The target is a winged helix domain-containing protein from the Acinetobacter calcoaceticus/baumannii complex.

Target sequence: LREFSILFARIITSYQVEIEVEDLNAILSEGYELLLEPASRLLYTEQNGILKFWGNGEELPIVESFATQLKSIADGKSIPFNSELNNTDILENIVQLLNNSILMLLPPAE

Starting nanobody, numbered sequentially rather than by an antibody scheme: QVQLVESGGGLAKPGGSLRLSCVATGTKVSGSLLGWYRQAPGKDRELVAEITVPGIITYADSVKGRFTISRDDAKNAVYLQMSDLKSEDTAVYYCNIFRNPKLPGYSIILDYWGQGTRVTVSS

Predicted complex (target, then binder):
């Protein structure tokens, strides 16, 4: 109502910004899922127990603690975007993957 | 968890000054639309001052020349310097931080409000 009118005015006057770690942290409890952006390519190799990733032809620096989950995404799965990903290094990786359009977030079903 | 904590309100005499502070945790002042709003009893909440993402500052006509909004990105804070206070400035003042992060195919609306700080101007 009145609060909706104020919200709408701010949407009209705001600018879209690149997503930041703090923005991701704020939505960890909201039921989003993380998955491959449909137009992107994400490939991986495993050698001596070390995973390496390439997105859209470029090698991606991926922290070890996120590698297994990113492999699942590369294999075509979605993963819950929740508190298990609440690690600054992991969230920084996810920020870069979102900003480069390799990954996307899927909002919770309504 | 996002928190906006306002402080600096209280009782002032006409012509006096107060400085309101809003310190944010869990979100960023940098890259955000920043605002101070106020609400007097029985009235609608109204914009007092805002800083847009590109840095354009706007004031309500009733406070132009008397109030100054500012930000400190290093302290993650937004301020409202209030001078030449008048009885009609009596209200609860709210800090607002609004972010619109871009995602592939859409964006997220993040709209944060503090609990408010009361300003009373009376003789």
């Amino acid at each position: 109502l009145r609060e909706f009118s104020i919200l709408f005015a701010r949407i009209i006057t705001s600018y879209q910004v690149e997503i930041e770690v703090e923005d991701l942290n704020a939505i960890l409890s909201e039921g989003y899922e993380l998955l491959l952006e449909p137009a992107s390519r994400l490939l991986y190799t495993e050698q001596n127990g070390i995973l390496k990733f390439w997105g859209n032809g470029e090698e991606l620096p991926i922290v070890e603690s996120f590698a297994t989950q990113l492999k699942s995404i590369a294999d075509g799965k979605s993963i819950p975007f929740n508190s298990e990903l609440n690690n600054t290094d992991i969230l920084e990786n996810i920020v870069q993957l979102l900003n480069n359009s390799i990954l996307m977030l899927l909002p919770p079903a309504e | 968890q996002v928190q906006l904590v306002e402080s600096g309100g209280g009782l002032a005499k006409p012509g006096g000054s107060l400085r309101l502070s809003c310190v944010a945790t869990g979100t960023k002042v940098s890259g955000s639309l920043l605002g101070w709003y106020r609400q007097a009893p029985g009235k609608d909440r109204e914009l007092v001052a805002e800083i847009t993402v590109p840095g354009i500052i706007t004031y309500a006509d009733s406070v132009k020349g008397r109030f100054t909004i500012s930000r400190d990105d290093a302290k993650n804070a937004v301020y409202l310097q209030m001078s030449d206070l008048k009885s009609e400035d009596t209200a609860v003042y709210y800090c607002n931080i609004f972010r619109n992060p871009k995602l592939p195919g859409y964006s997220i609306i993040l709209d944060y409000w503090g609990q408010g700080t009361r300003v009373t101007v009376s003789s």

All structures here are predicted, and each verdict on binding is computed from their interfaces rather than measured.

## Candidate 1: N96Q and P101M

Together, the CDR3 replacements N96Q and P101M are predicted to be neutral. Glutamine keeps the hydrogen bond that N96 makes to target R10, though with less packing, and methionine rests against target I19 and D23 as proline does. Similar chemistry in the same places may explain the tolerance. The starting design remains the current lead.

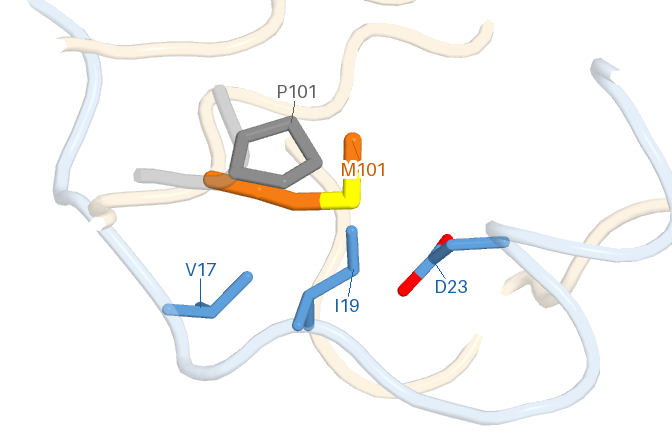
P101M beside target V17, I19 and D23, with the old side chain in gray, the new one in orange and target residues in blue. Here and below, any dashes link polar atoms that lie close in one sampled model; the discussion ignores those that don't recur across predictions.

## Candidate 2: P54T

With P54T in CDR2, the nanobody is predicted to bind worse. Either residue meets target Y15, but contacts disappear elsewhere, including the backbone hydrogen bond from binder N100 to target V17. Proline's rigidity may help seat the binder, although the local contacts do not establish this. P54 stays.

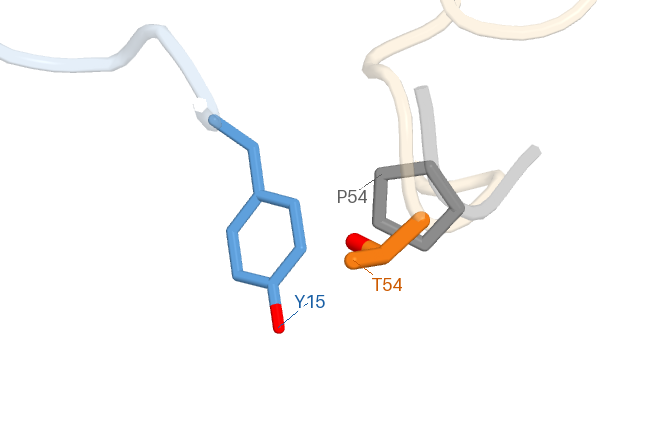
P54T next to target Y15.

## Candidate 3: G31L and Y106D

Combining G31L in CDR1 with Y106D in CDR3 is predicted to be severely damaging. In the current lead, G31 only grazes target V17, while Y106 lies against target P107 and hydrogen-bonds to the backbone of target L105. The variant cannot be placed reliably on the target. Either crowding at position 31 or loss of the aromatic ring could be responsible, and both replacements are dropped.

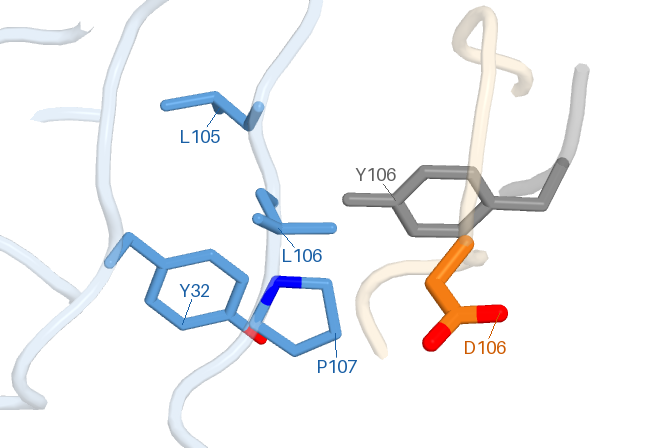
Y106D with target Y32, L105, L106 and P107.

## Candidate 4: T52N and G105Y

T52N in CDR2 and G105Y in CDR3 are jointly predicted to be advantageous. Neither original residue has a steady partner on the target. N52 now brushes target Y15, while Y105 lies against target E37 and M104 and hydrogen-bonds to E37. Binder P104 gives up its own contact with M104.

Tyrosine offers a ring for the nonpolar methionine and a hydroxyl suited to a carboxylate, but its contribution cannot be separated from that of N52. Both replacements enter the current lead.

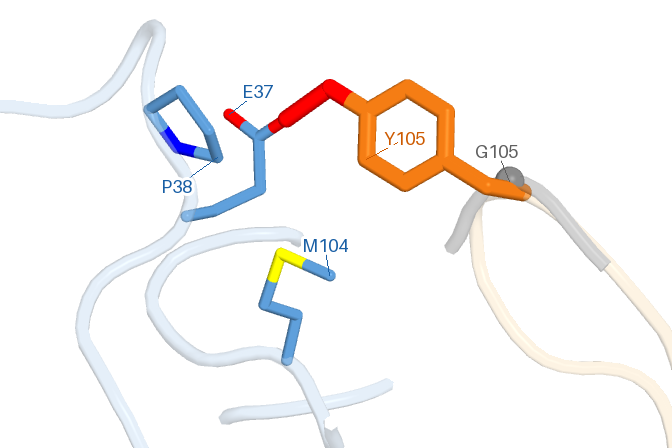
G105Y with target E37, P38 and M104.

## Candidate 5: N96V and F98L

The CDR3 pair N96V and F98L brings a large predicted loss. Valine cannot reproduce the hydrogen bond from N96 to target R10. The F98 ring covers a helical patch that includes target R10, I11 and S14, whereas leucine scarcely reaches I11. The binder also shifts, losing framework contacts with target R2 and I6. The original pair seems to help hold it against this helix, and is retained.

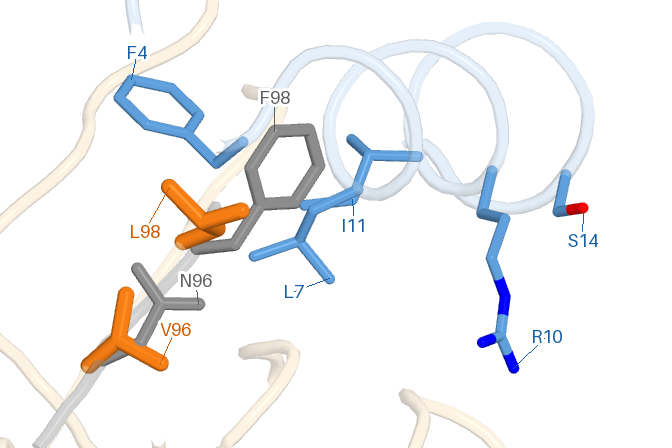
N96V and F98L with target F4, L7, R10, I11 and S14.

## Candidate 6: P54F and D111T

Introducing P54F in CDR2 and D111T in CDR3 is predicted to be deleterious. Phenylalanine still meets target Y15, and threonine still meets target L7, but the salt bridge from D111 to target R10 is gone. Losing the charge is a plausible cause, though removing the proline may also matter. Neither replacement is kept.

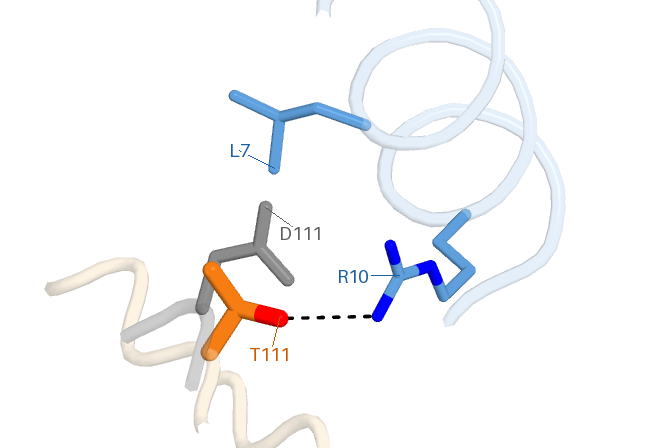
D111T beside target L7 and R10.

## Candidate 7: P101V

On its own, P101V in CDR3 is predicted to be beneficial. Valine touches the same target residues as proline, I19 and D23, and further along the loop binder I108 gains contact with target Y32. A small branched side chain suits the nonpolar I19, and releasing proline's backbone constraint may let the loop settle more closely. P101V joins T52N and G105Y in the current lead.

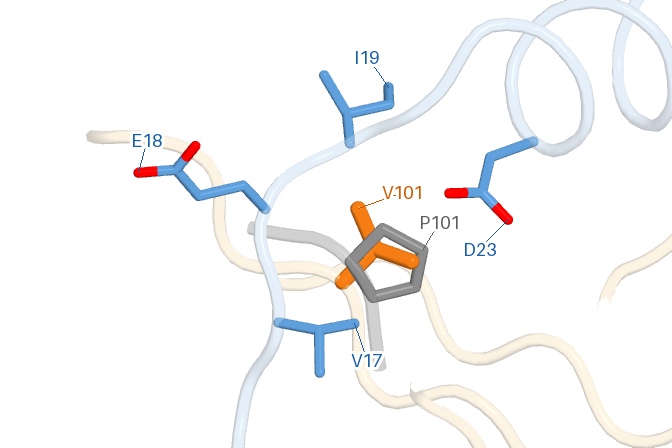
P101V with target V17, E18, I19 and D23.

## Candidate 8: I109F

The CDR3 replacement I109F is predicted to be tolerated, with no clear change in binding. Isoleucine leans on target I11, whereas phenylalanine finds no lasting partner, and framework R45 loses its salt bridge to target E3. These contacts appear dispensable here. The current lead keeps I109.

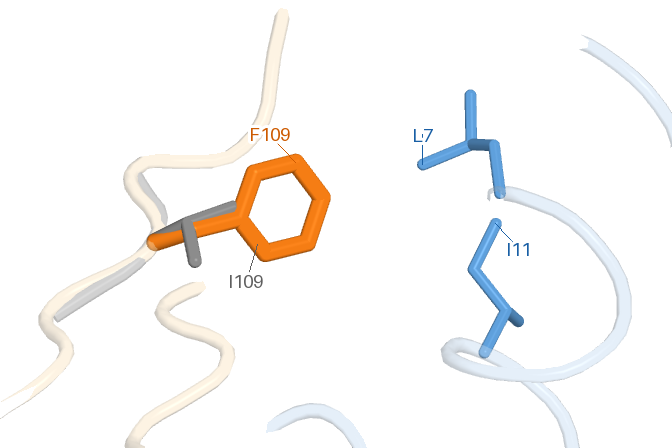
I109F near target L7 and I11.

## Candidate 9: N100V

N100V, also in CDR3, is predicted to be harmful. Valine preserves the backbone hydrogen bond with target V17 and the contact with target Q16. In the current lead, however, asparagine also hydrogen-bonds to target S14, which valine merely touches. Setting a hydrocarbon beside the serine hydroxyl is probably a poor exchange, and framework contacts with target E3 and I6 vanish too. N100 stays.

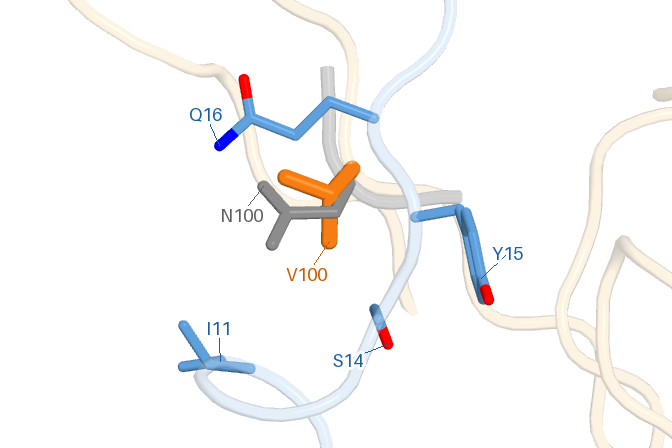
N100V with target I11, S14, Y15 and Q16.

## Candidate 10: N100F

A nanobody carrying N100F is predicted to bind worse than the current lead. The ring reaches target I11 as well as S14 and Q16, and the backbone bond to target V17 survives, but the hydrogen bond to S14 is again absent. Results with both a small and a large nonpolar residue suggest that polarity matters more here than added surface. The replacement is discarded.

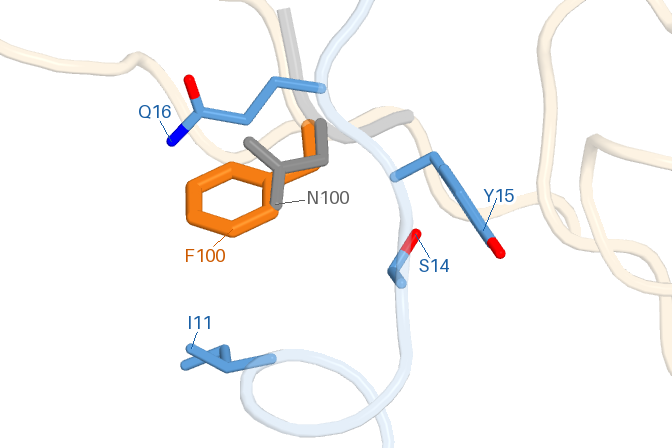
N100F with target I11, S14, Y15 and Q16.

## Candidate 11: F98W

Enlarging a CDR3 aromatic through F98W gives a predicted loss. Tryptophan stays against target R10 and S14 but loses phenylalanine's contact with target I11, and framework contacts with target R2, E3 and I6 are lost as well. The larger ring may fit this helical surface less closely. F98 is retained.

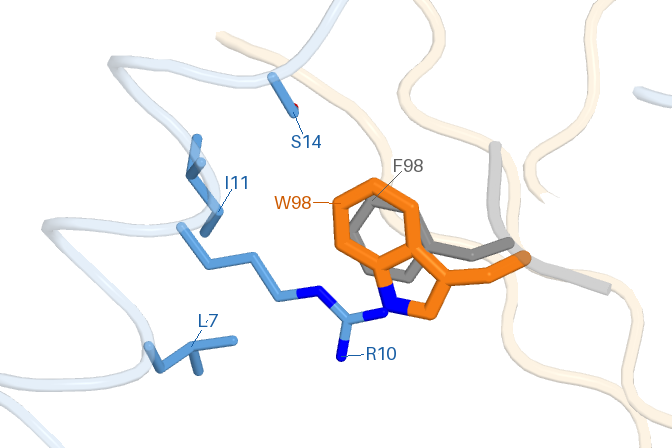
F98W with target L7, R10, I11 and S14.

## Candidate 12: K28F and L110Y

K28F in CDR1 with L110Y in CDR3 is predicted to be strongly deleterious. Where leucine meets only target D23, tyrosine also reaches target A26 and I27 and hydrogen-bonds to the D23 backbone, while binder I108 loses contact with I27. F28 remains beside target E20 and E22 but cannot form lysine's salt bridge to E20.

Removing a positive charge from this acidic patch may be costly, or the tyrosine may disturb its own loop. The pair does not distinguish these explanations, and neither replacement is carried forward.

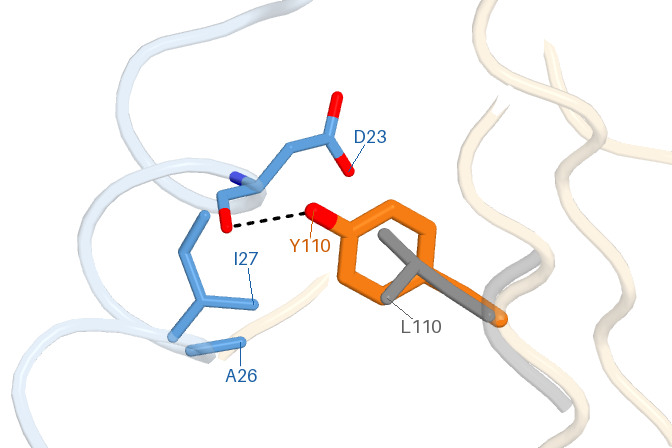
L110Y with target D23, A26 and I27.

## Candidate 13: L33R and V101W

A large predicted loss follows from L33R in CDR1 and V101W in CDR3. In the current lead, L33 adjoins target R10, and V101 adjoins target I19 and D23. No dependable arrangement emerges for the variant, so charge repulsion and crowding are only possibilities. The current lead stands.

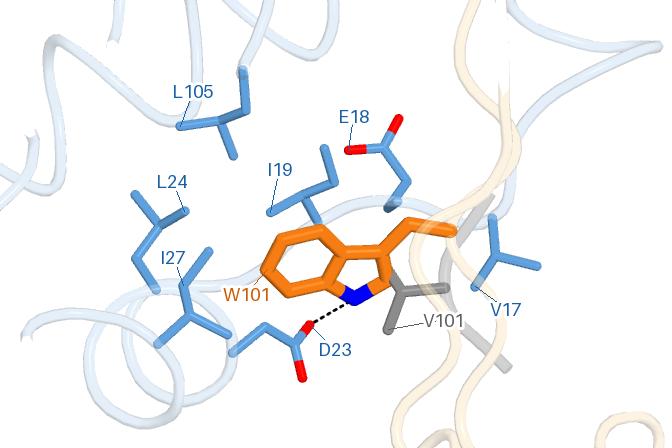
V101W with nearby target residues, including I19, D23, L24 and I27.

## Candidate 14: D111Y

The single CDR3 replacement D111Y is predicted to be damaging. Tyrosine maintains contact with target L7 but forfeits the salt bridge to target R10. That arginine acquires a hydrogen bond with binder Y37 and a salt bridge with binder E50, apparently without full compensation. As with the pair containing D111T, the result points to a preference for negative charge here. D111 stays.

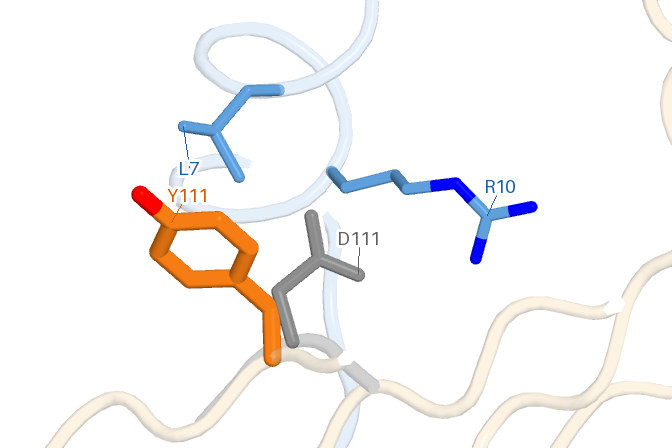
D111Y beside target L7 and R10.

## Candidate 15: L33K and V101W

With L33K and V101W, the nanobody is predicted to bind far worse. Lysine replaces leucine's packing against target R10 with a nearby positive charge, which should repel it. Tryptophan extends beyond target I19 and D23 to L24, I27 and L105, while framework contacts with target R2, E3 and I6 are lost. Repulsion, bulk or both may outweigh the wider contact. Both replacements are rejected.

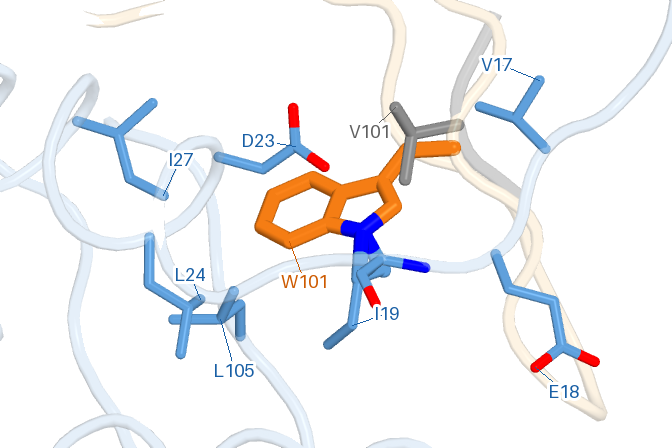
V101W with target residues including I19, D23, L24, I27 and L105.

## Candidate 16: V101Y

V101Y alone is predicted to be very harmful. Valine sits against target I19 and D23, but the tyrosine variant has no reliable placement from which to read contacts. Since proline, methionine and valine are accommodated, a bulky aromatic ring probably exceeds the available space. This may also contribute to the losses with V101W. V101 is retained.

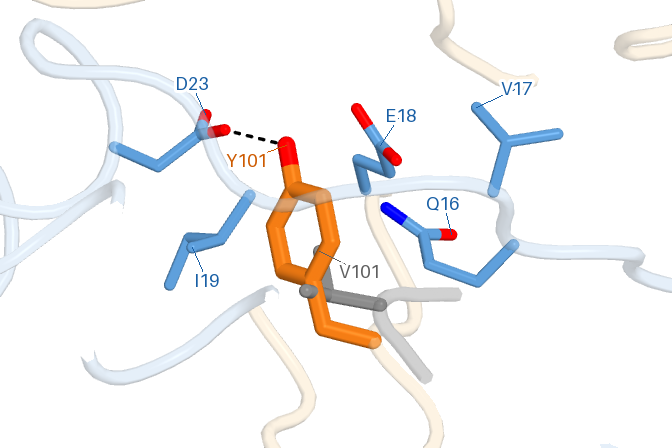
V101Y with target Q16, V17, E18, I19 and D23.

## The resulting design

Candidate 7, carrying T52N, P101V and G105Y, is the best overall. It is predicted to bind far better than the starting nanobody, with moderate confidence in the modelled interface.

Final sequence: QVQLVESGGGLAKPGGSLRLSCVATGTKVSGSLLGWYRQAPGKDRELVAEINVPGIITYADSVKGRFTISRDDAKNAVYLQMSDLKSEDTAVYYCNIFRNVKLPYYSIILDYWGQGTRVTVSS

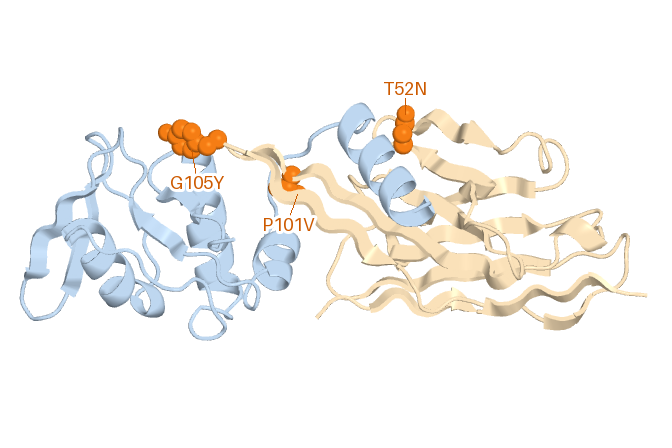
The final complex, with the target in pale blue, the binder in pale orange and side chains that differ from the start as orange spheres.

## What the predictions favor

CDR3 carries most of the interface. Against the target helix bearing R10, the predictions favor a hydrogen-bonding amide at binder position 96, phenylalanine at 98 and a negative charge at 111. Along target S14 to D23, they favor polar N100 and a compact nonpolar residue at 101, with valine the best tried. The backbones of binder N100 and K102 pair with target V17.

Proline is preferred at binder position 54. Evidence from paired replacements, which is less specific, supports Y105 against target E37 and M104 (introduced with N52), Y106 against target P107, positive K28 beside target E20 and uncharged L33 beside target R10.

The changes to avoid are large aromatics at binder position 101, tryptophan at 98, nonpolar residues at 100, loss of the acid at 111 and, probably, positive charge at 33. Extra contact surface is not predicted to help when it comes with the loss of a well-placed hydrogen bond or salt bridge.